# Reshaping a minibinder against an Rrf2 family regulator

The target is an Rrf2 family transcriptional regulator from Thermodesulfobacteriota, possibly a single domain of it.

Target sequence: MAGPILRISDALALGLHAMAYLSLEPKKAKRVKEIAVKLNASEAHLSKVLQALARAGLLKATRGPKGGYMLNKKPEEISLIDIYEVISGPLEDQRCLFKKPLCDGKNCILGDLLRSVNHLVREHFSKTTLKDTQKIKFKEANDA

Starting binder sequence: SSADFLREMIERLKELLIGLIMLIIQMRQSGNADPEMLERFMYEAERVAKAIIELERELEEAQ

The site centres on a target helix that presents nonpolar L113, V117, L120 and V121 beside acidic D112 and E123. Nearby target loops supply L6, I8, L97, F98 and L110. The binder, 63 residues long, lays two helices across this surface.

Every structure and binding change here is computed from modelled interfaces rather than measured. Each step makes swaps in the binder and is compared with the template, the best design so far.

## Step 1: L16I and L23F

On the binder's first helix, L16 rests against target L6 and V117, and L23 against target F125. The swaps are predicted to be severely damaging, and no reliable binding arrangement emerges. Both keep their nonpolar character, so shape may be the problem: isoleucine branches closer to the backbone, and phenylalanine is bulkier.

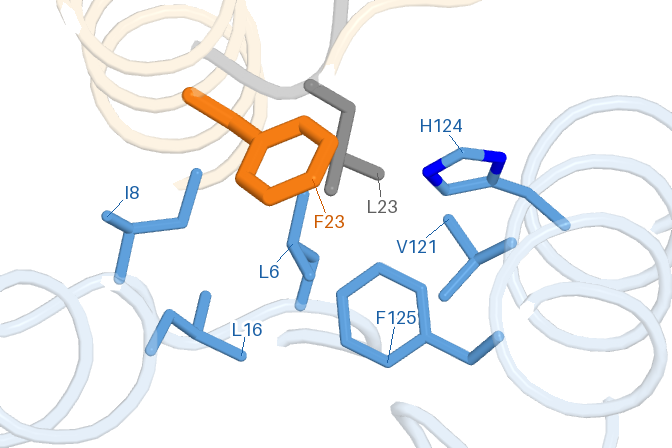
L23F is shown with the old side chain in gray, the new one in orange, and target residues, including V121, H124 and F125, in blue. In every panel, a dashed line is a polar contact in that particular model; the text counts only contacts that most of the models share.

## Step 2: Q26K and R40H

Binder Q26 grazes target L16, while R40, on the second helix, lies against target L120 and forms a salt bridge with target E123. The pair is predicted to weaken binding greatly, leaving the binder's placement uncertain. Histidine, shorter and mostly uncharged, probably cannot maintain that bridge, though the lysine may also contribute.

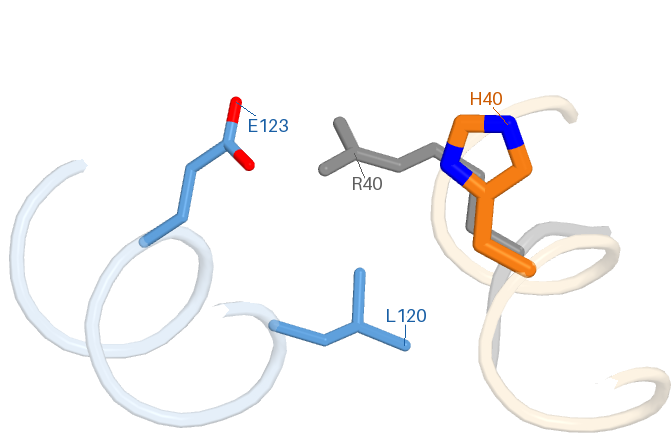
R40H is shown beside target L120 and E123.

## Step 3: E8P and L16F

Binder E8 contacts target F98, and binder L16 meets target L6 and V117. These swaps are predicted to be highly deleterious, with no convincing complex. Proline lacks the backbone hydrogen that a helix needs for hydrogen bonding, and phenylalanine may crowd the leucine's space. Either could be responsible.

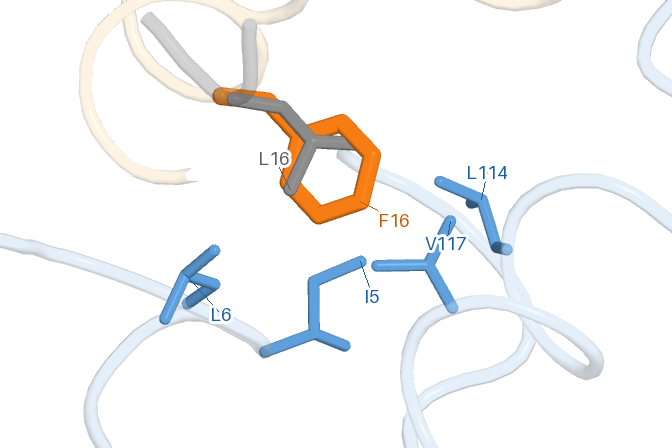
L16F is shown among target I5, L6, L114 and V117.

## Step 4: L13P and G31S

Binder L13 sits against target L97 and L110, while G31, in the binder's loop, brushes target K135. The change is predicted to be damaging, and the new contacts cannot be assigned confidently. Proline is the likelier cause, since it removes a packing side chain and may distort the first helix.

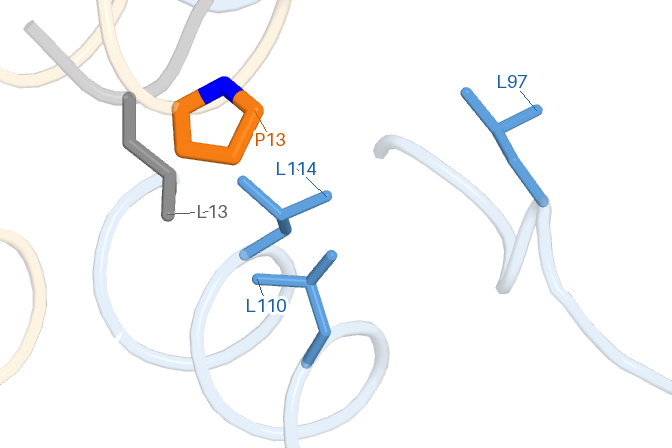
L13P is shown with target L97, L110 and L114.

## Step 5: M9W and R47F

Binder M9 nestles among target F98, I109 and L110. Binder R47 pairs with the charge of target D112 and leans on target L113. Binding is predicted to weaken sharply, and no dependable pose remains. Rigid tryptophan may not fit where flexible methionine does, and phenylalanine cannot form a salt bridge.

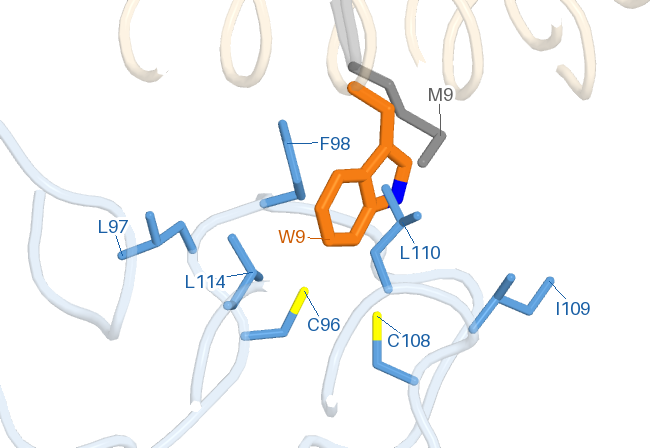
M9W is shown near target L97, F98, I109 and L110.

## Step 6: R12Q and G19F

On the first helix, binder R12 touches target A2 and L97, and G19 only just reaches target I8. The swaps are predicted to be advantageous, and both enter the template.

Binder Q12 now meets target I5 and L97, while F19 spreads across target L6, I8 and V121. The ring plausibly fills nonpolar space left empty by glycine, and replacing glycine may also steady the helix. Because the swaps arrive together, neither can claim the gain alone.

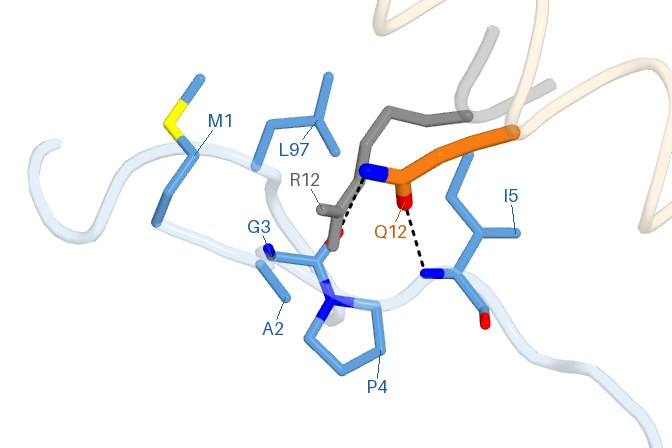
R12Q is shown with target A2, I5, L97 and their neighbours.

## Step 7: F5Y and E58K

Binder F5 lies against target F98 and L102, and E58, late in the second helix, forms a salt bridge with target K106. The pair is predicted to be neutral, so the template stays. Binder Y5 keeps the same partners, and K58 trades the bridge for contact with target I109. That bridge may matter little, unless opposing effects cancel.

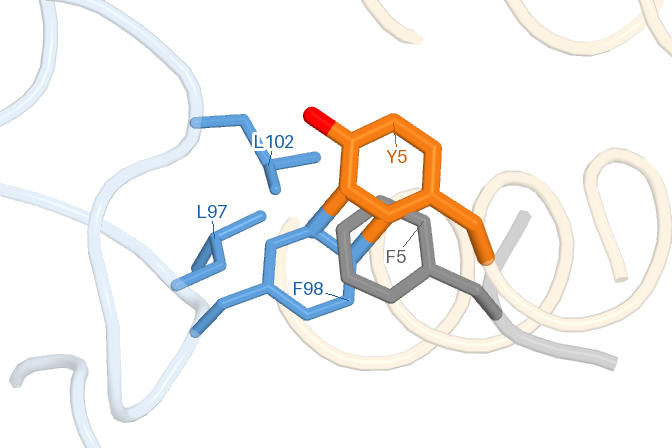
F5Y is shown beside target L97, F98 and L102.

## Step 8: L13V and L16N

In this template, binder L13 contacts target L110, and binder L16 contacts target L6 and V117. The swaps are predicted to be strongly deleterious, and the binder cannot be placed reliably. Valine shortens one nonpolar side chain, while asparagine puts a polar amide against a greasy surface, probably without hydrogen-bonding partners.

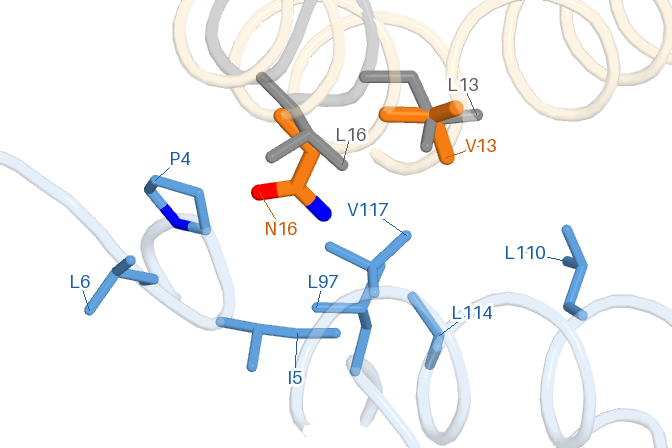
L16N and L13V are shown near target L6, L97, L110 and V117.

## Step 9: Q12M and R40N

Binder Q12 rests on target I5 and L97, while R40 touches target L120 and pairs with target E123. This combination is predicted to weaken binding substantially. Binder M12 keeps target L97 but exchanges I5 for F98, and binder N40 keeps target L120 but loses the salt bridge. Together with step 2, this suggests that the bridge matters, although neither step isolates it.

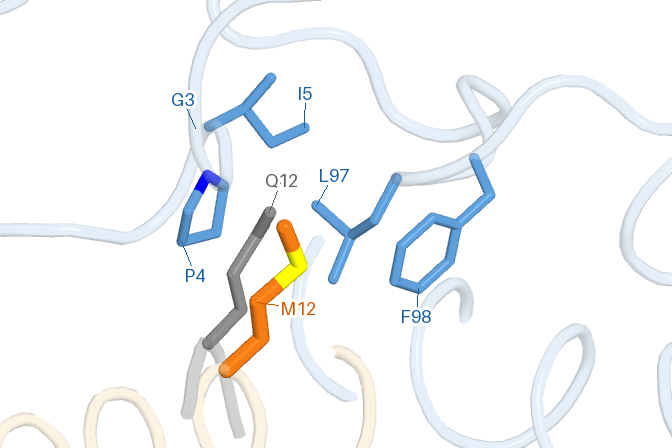
Q12M is shown near target I5, L97 and F98.

## Step 10: F5R and F41N

Binder F5 contacts target F98 and L102, and F41, on the second helix, covers target L120, V121 and H124. Replacing both rings is predicted to be very damaging, with no trustworthy arrangement of the complex. Small, polar asparagine probably leaves a central hydrophobic patch uncovered, and arginine brings charge to another nonpolar spot.

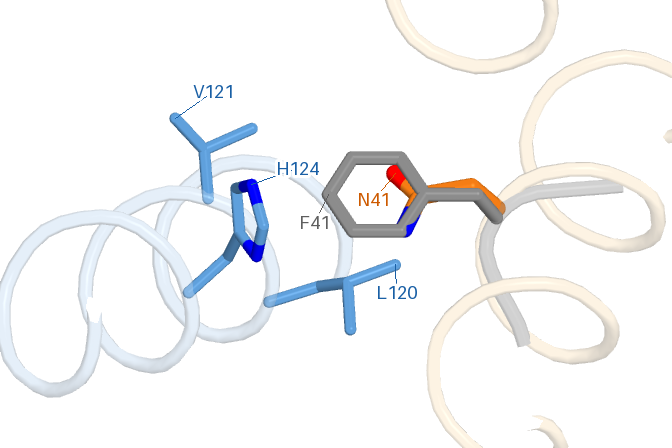
F41N, laid onto the earlier design's pose, is shown with target L120, V121 and H124.

## Step 11: F5M and Q26M

Binder F5 sits against target F98 and L102, while Q26, toward the other end of the first helix, has no consistent target partner in this template. The swaps are predicted to strengthen binding greatly, and both are carried forward.

Binder M5 only skims target L102, but M26 reaches target H17 and I136. Its neighbours adjust too: binder M22 gains target A13 and H17, and binder F19 gains target L12 while losing V121. The added packing around M26 is a plausible explanation, though a contribution from M5 cannot be excluded.

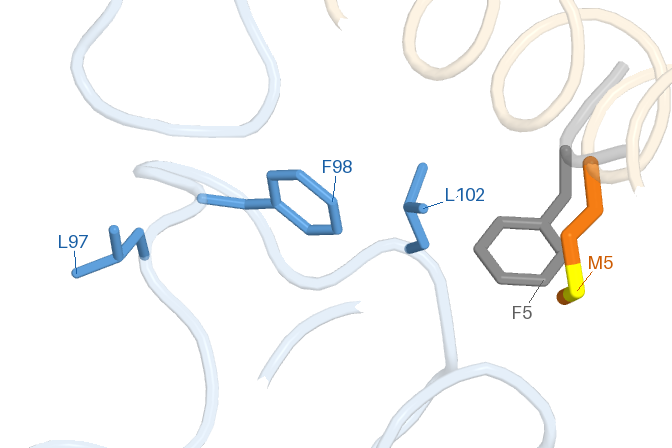
F5M is shown with target L97, F98 and L102.

## Step 12: E15H and A51E

Binder E15 lightly touches target P4, and A51, on the second helix, grazes target L110 and L113. The pair is predicted to be highly deleterious. Binder H15 brushes target R7 and I8, E51 presses against target L110 and L113, and binder M9 loses target L102. Closer contact need not help: glutamate probably pays a penalty for shedding water beside leucines.

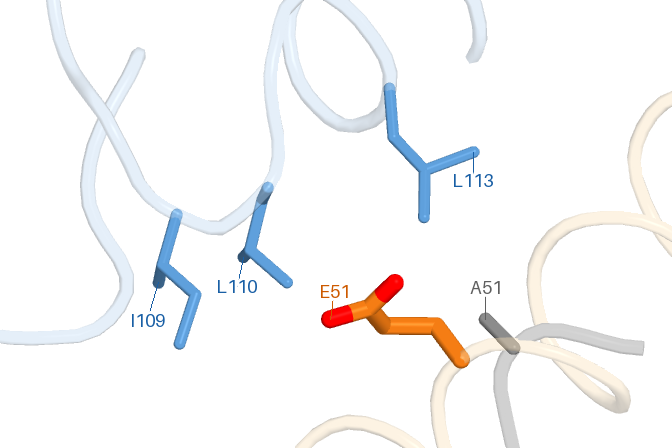
A51E is shown beside target I109, L110 and L113.

## Step 13: I18R and A51S

Binder I18, on the first helix, makes no lasting target contact, and A51 is just within reach of target L110 and L113. The change is predicted to be beneficial, and both swaps join the template.

Binder R18 likewise finds no steady partner, and S51 keeps the same faint contacts. Elsewhere, binder E8 gains target M1 and binder M9 loses target L102. These contacts do not clearly explain the gain.

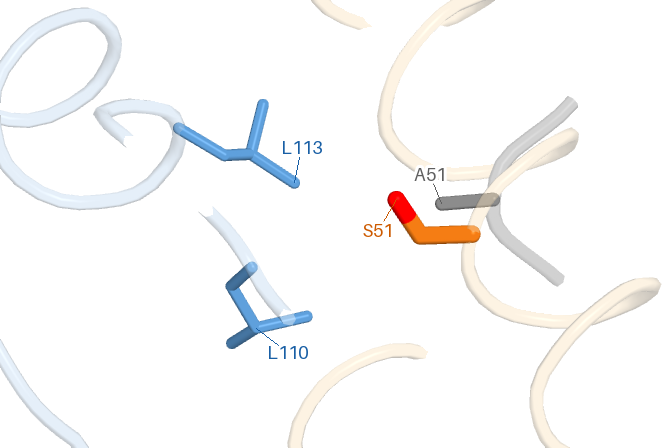
A51S is shown with target L110 and L113.

## Step 14: E8I and S30A

Binder E8 touches target M1, while S30, at the end of the first helix, skims target D132, T133, K135 and I136. The swaps are predicted to be tolerated, with no clear gain, and are not kept. Binder I8 shifts to target F98, A30 retains the light contacts, and binder F19 gains target L16. Both positions appear to allow some variation.

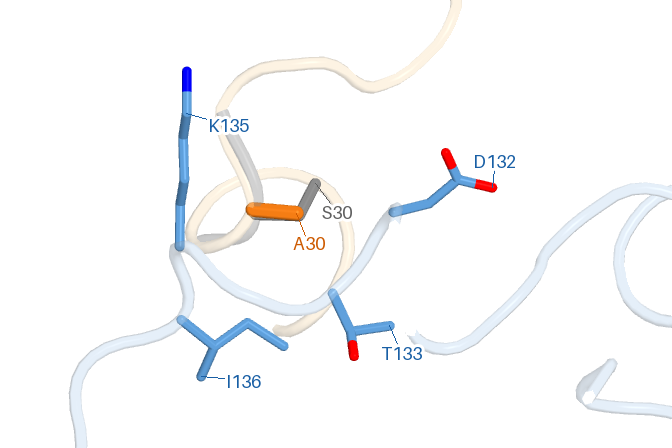
S30A is shown among target D132, T133, K135 and I136.

## Step 15: S30E and V48Y

Binder S30 borders target D132, T133, K135 and I136, and V48, on the second helix, rests on target L113. Binding is predicted to weaken severely, with no well-defined pose. Glutamate may be repelled by target D132, and tyrosine may be too large for valine's place.

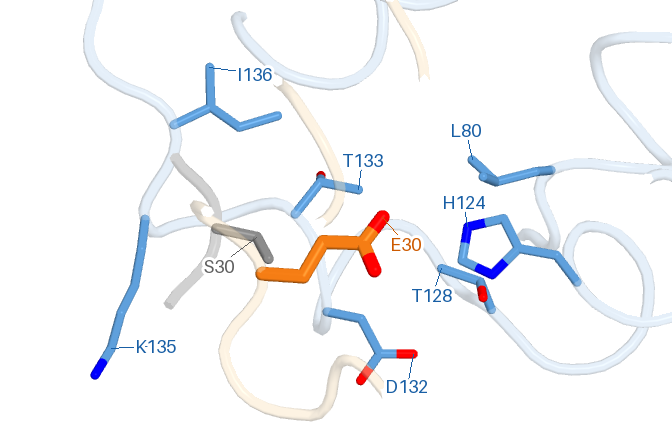
S30E is shown near target H124, D132, K135 and I136.

## Step 16: L20A and M22E

Binder L20 contacts target V117, and M22 lies against target A13 and H17. The pair is predicted to be strongly damaging.

Binder A20 has no stable contact, while E22 touches and hydrogen-bonds to target H17 but loses target A13. Binder Q12 and L16 both let go of target I5, and Q12's hydrogen bond to its backbone disappears. New contacts from binder E8 to target F98 and binder L13 to target L97 apparently cannot offset these losses.

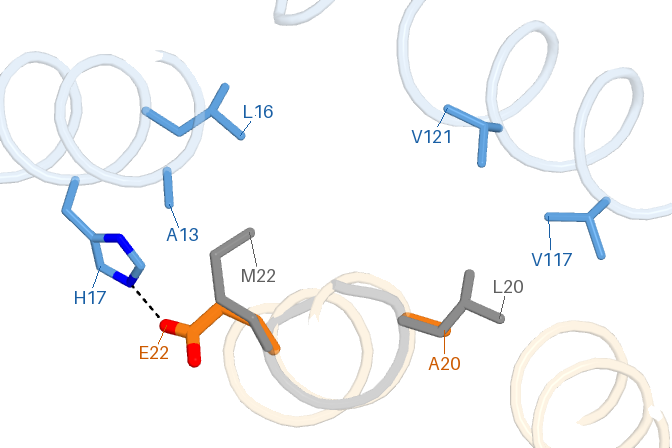
M22E and L20A are shown with target A13, L16, H17, V117 and V121.

## The best design

The best design comes from step 13 and carries F5M, R12Q, I18R, G19F, Q26M and A51S. It is predicted to bind far better than the starting design, with a confidently modelled interface.

Final binder sequence: SSADMLREMIEQLKELLRFLIMLIIMMRQSGNADPEMLERFMYEAERVAKSIIELERELEEAQ

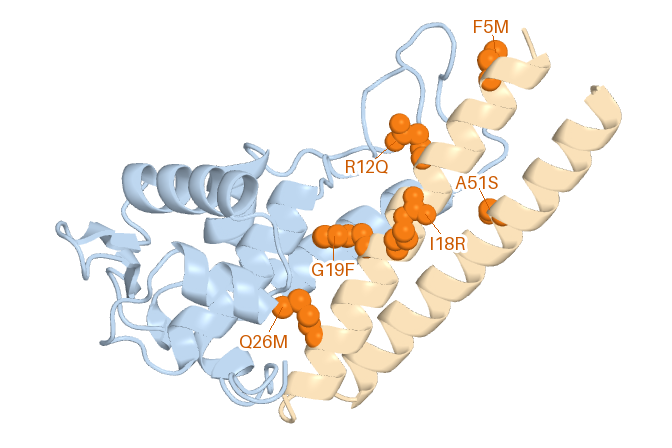
The whole final complex is shown with the target in pale blue, the binder in pale orange, and side chains that differ from the start as orange spheres.

## What this target wants from a binder

The predictions favor a long nonpolar face on the binder's first helix. Binder M9 and L13 cover the loop around target L110, binder L16 and L20 meet target V117, and binder L23 meets target F125. An aromatic ring at binder position 19 reaches target I8, L12 and F125, while methionines at 22 and 26 extend the face to target H17. Binder Q12 adds a hydrogen bond to the backbone of target I5.

On the second helix, the favored designs keep aromatic F41 over target L120, V121 and H124, and compact V48 against target L113. Polar partners line this packing: binder R40 with target E123, binder R47 with target D112, and binder E44 with target S116. Small side chains appear to suit binder positions 30 and 51.

The predictions argue against prolines in the first helix, polar or smaller replacements for central hydrophobic residues, extra bulk where packing already exists, removal of arginine at binder position 40 or 47, and glutamate facing leucines or acidic residues. Since every swap comes with a partner, each of these single-position preferences remains an inference.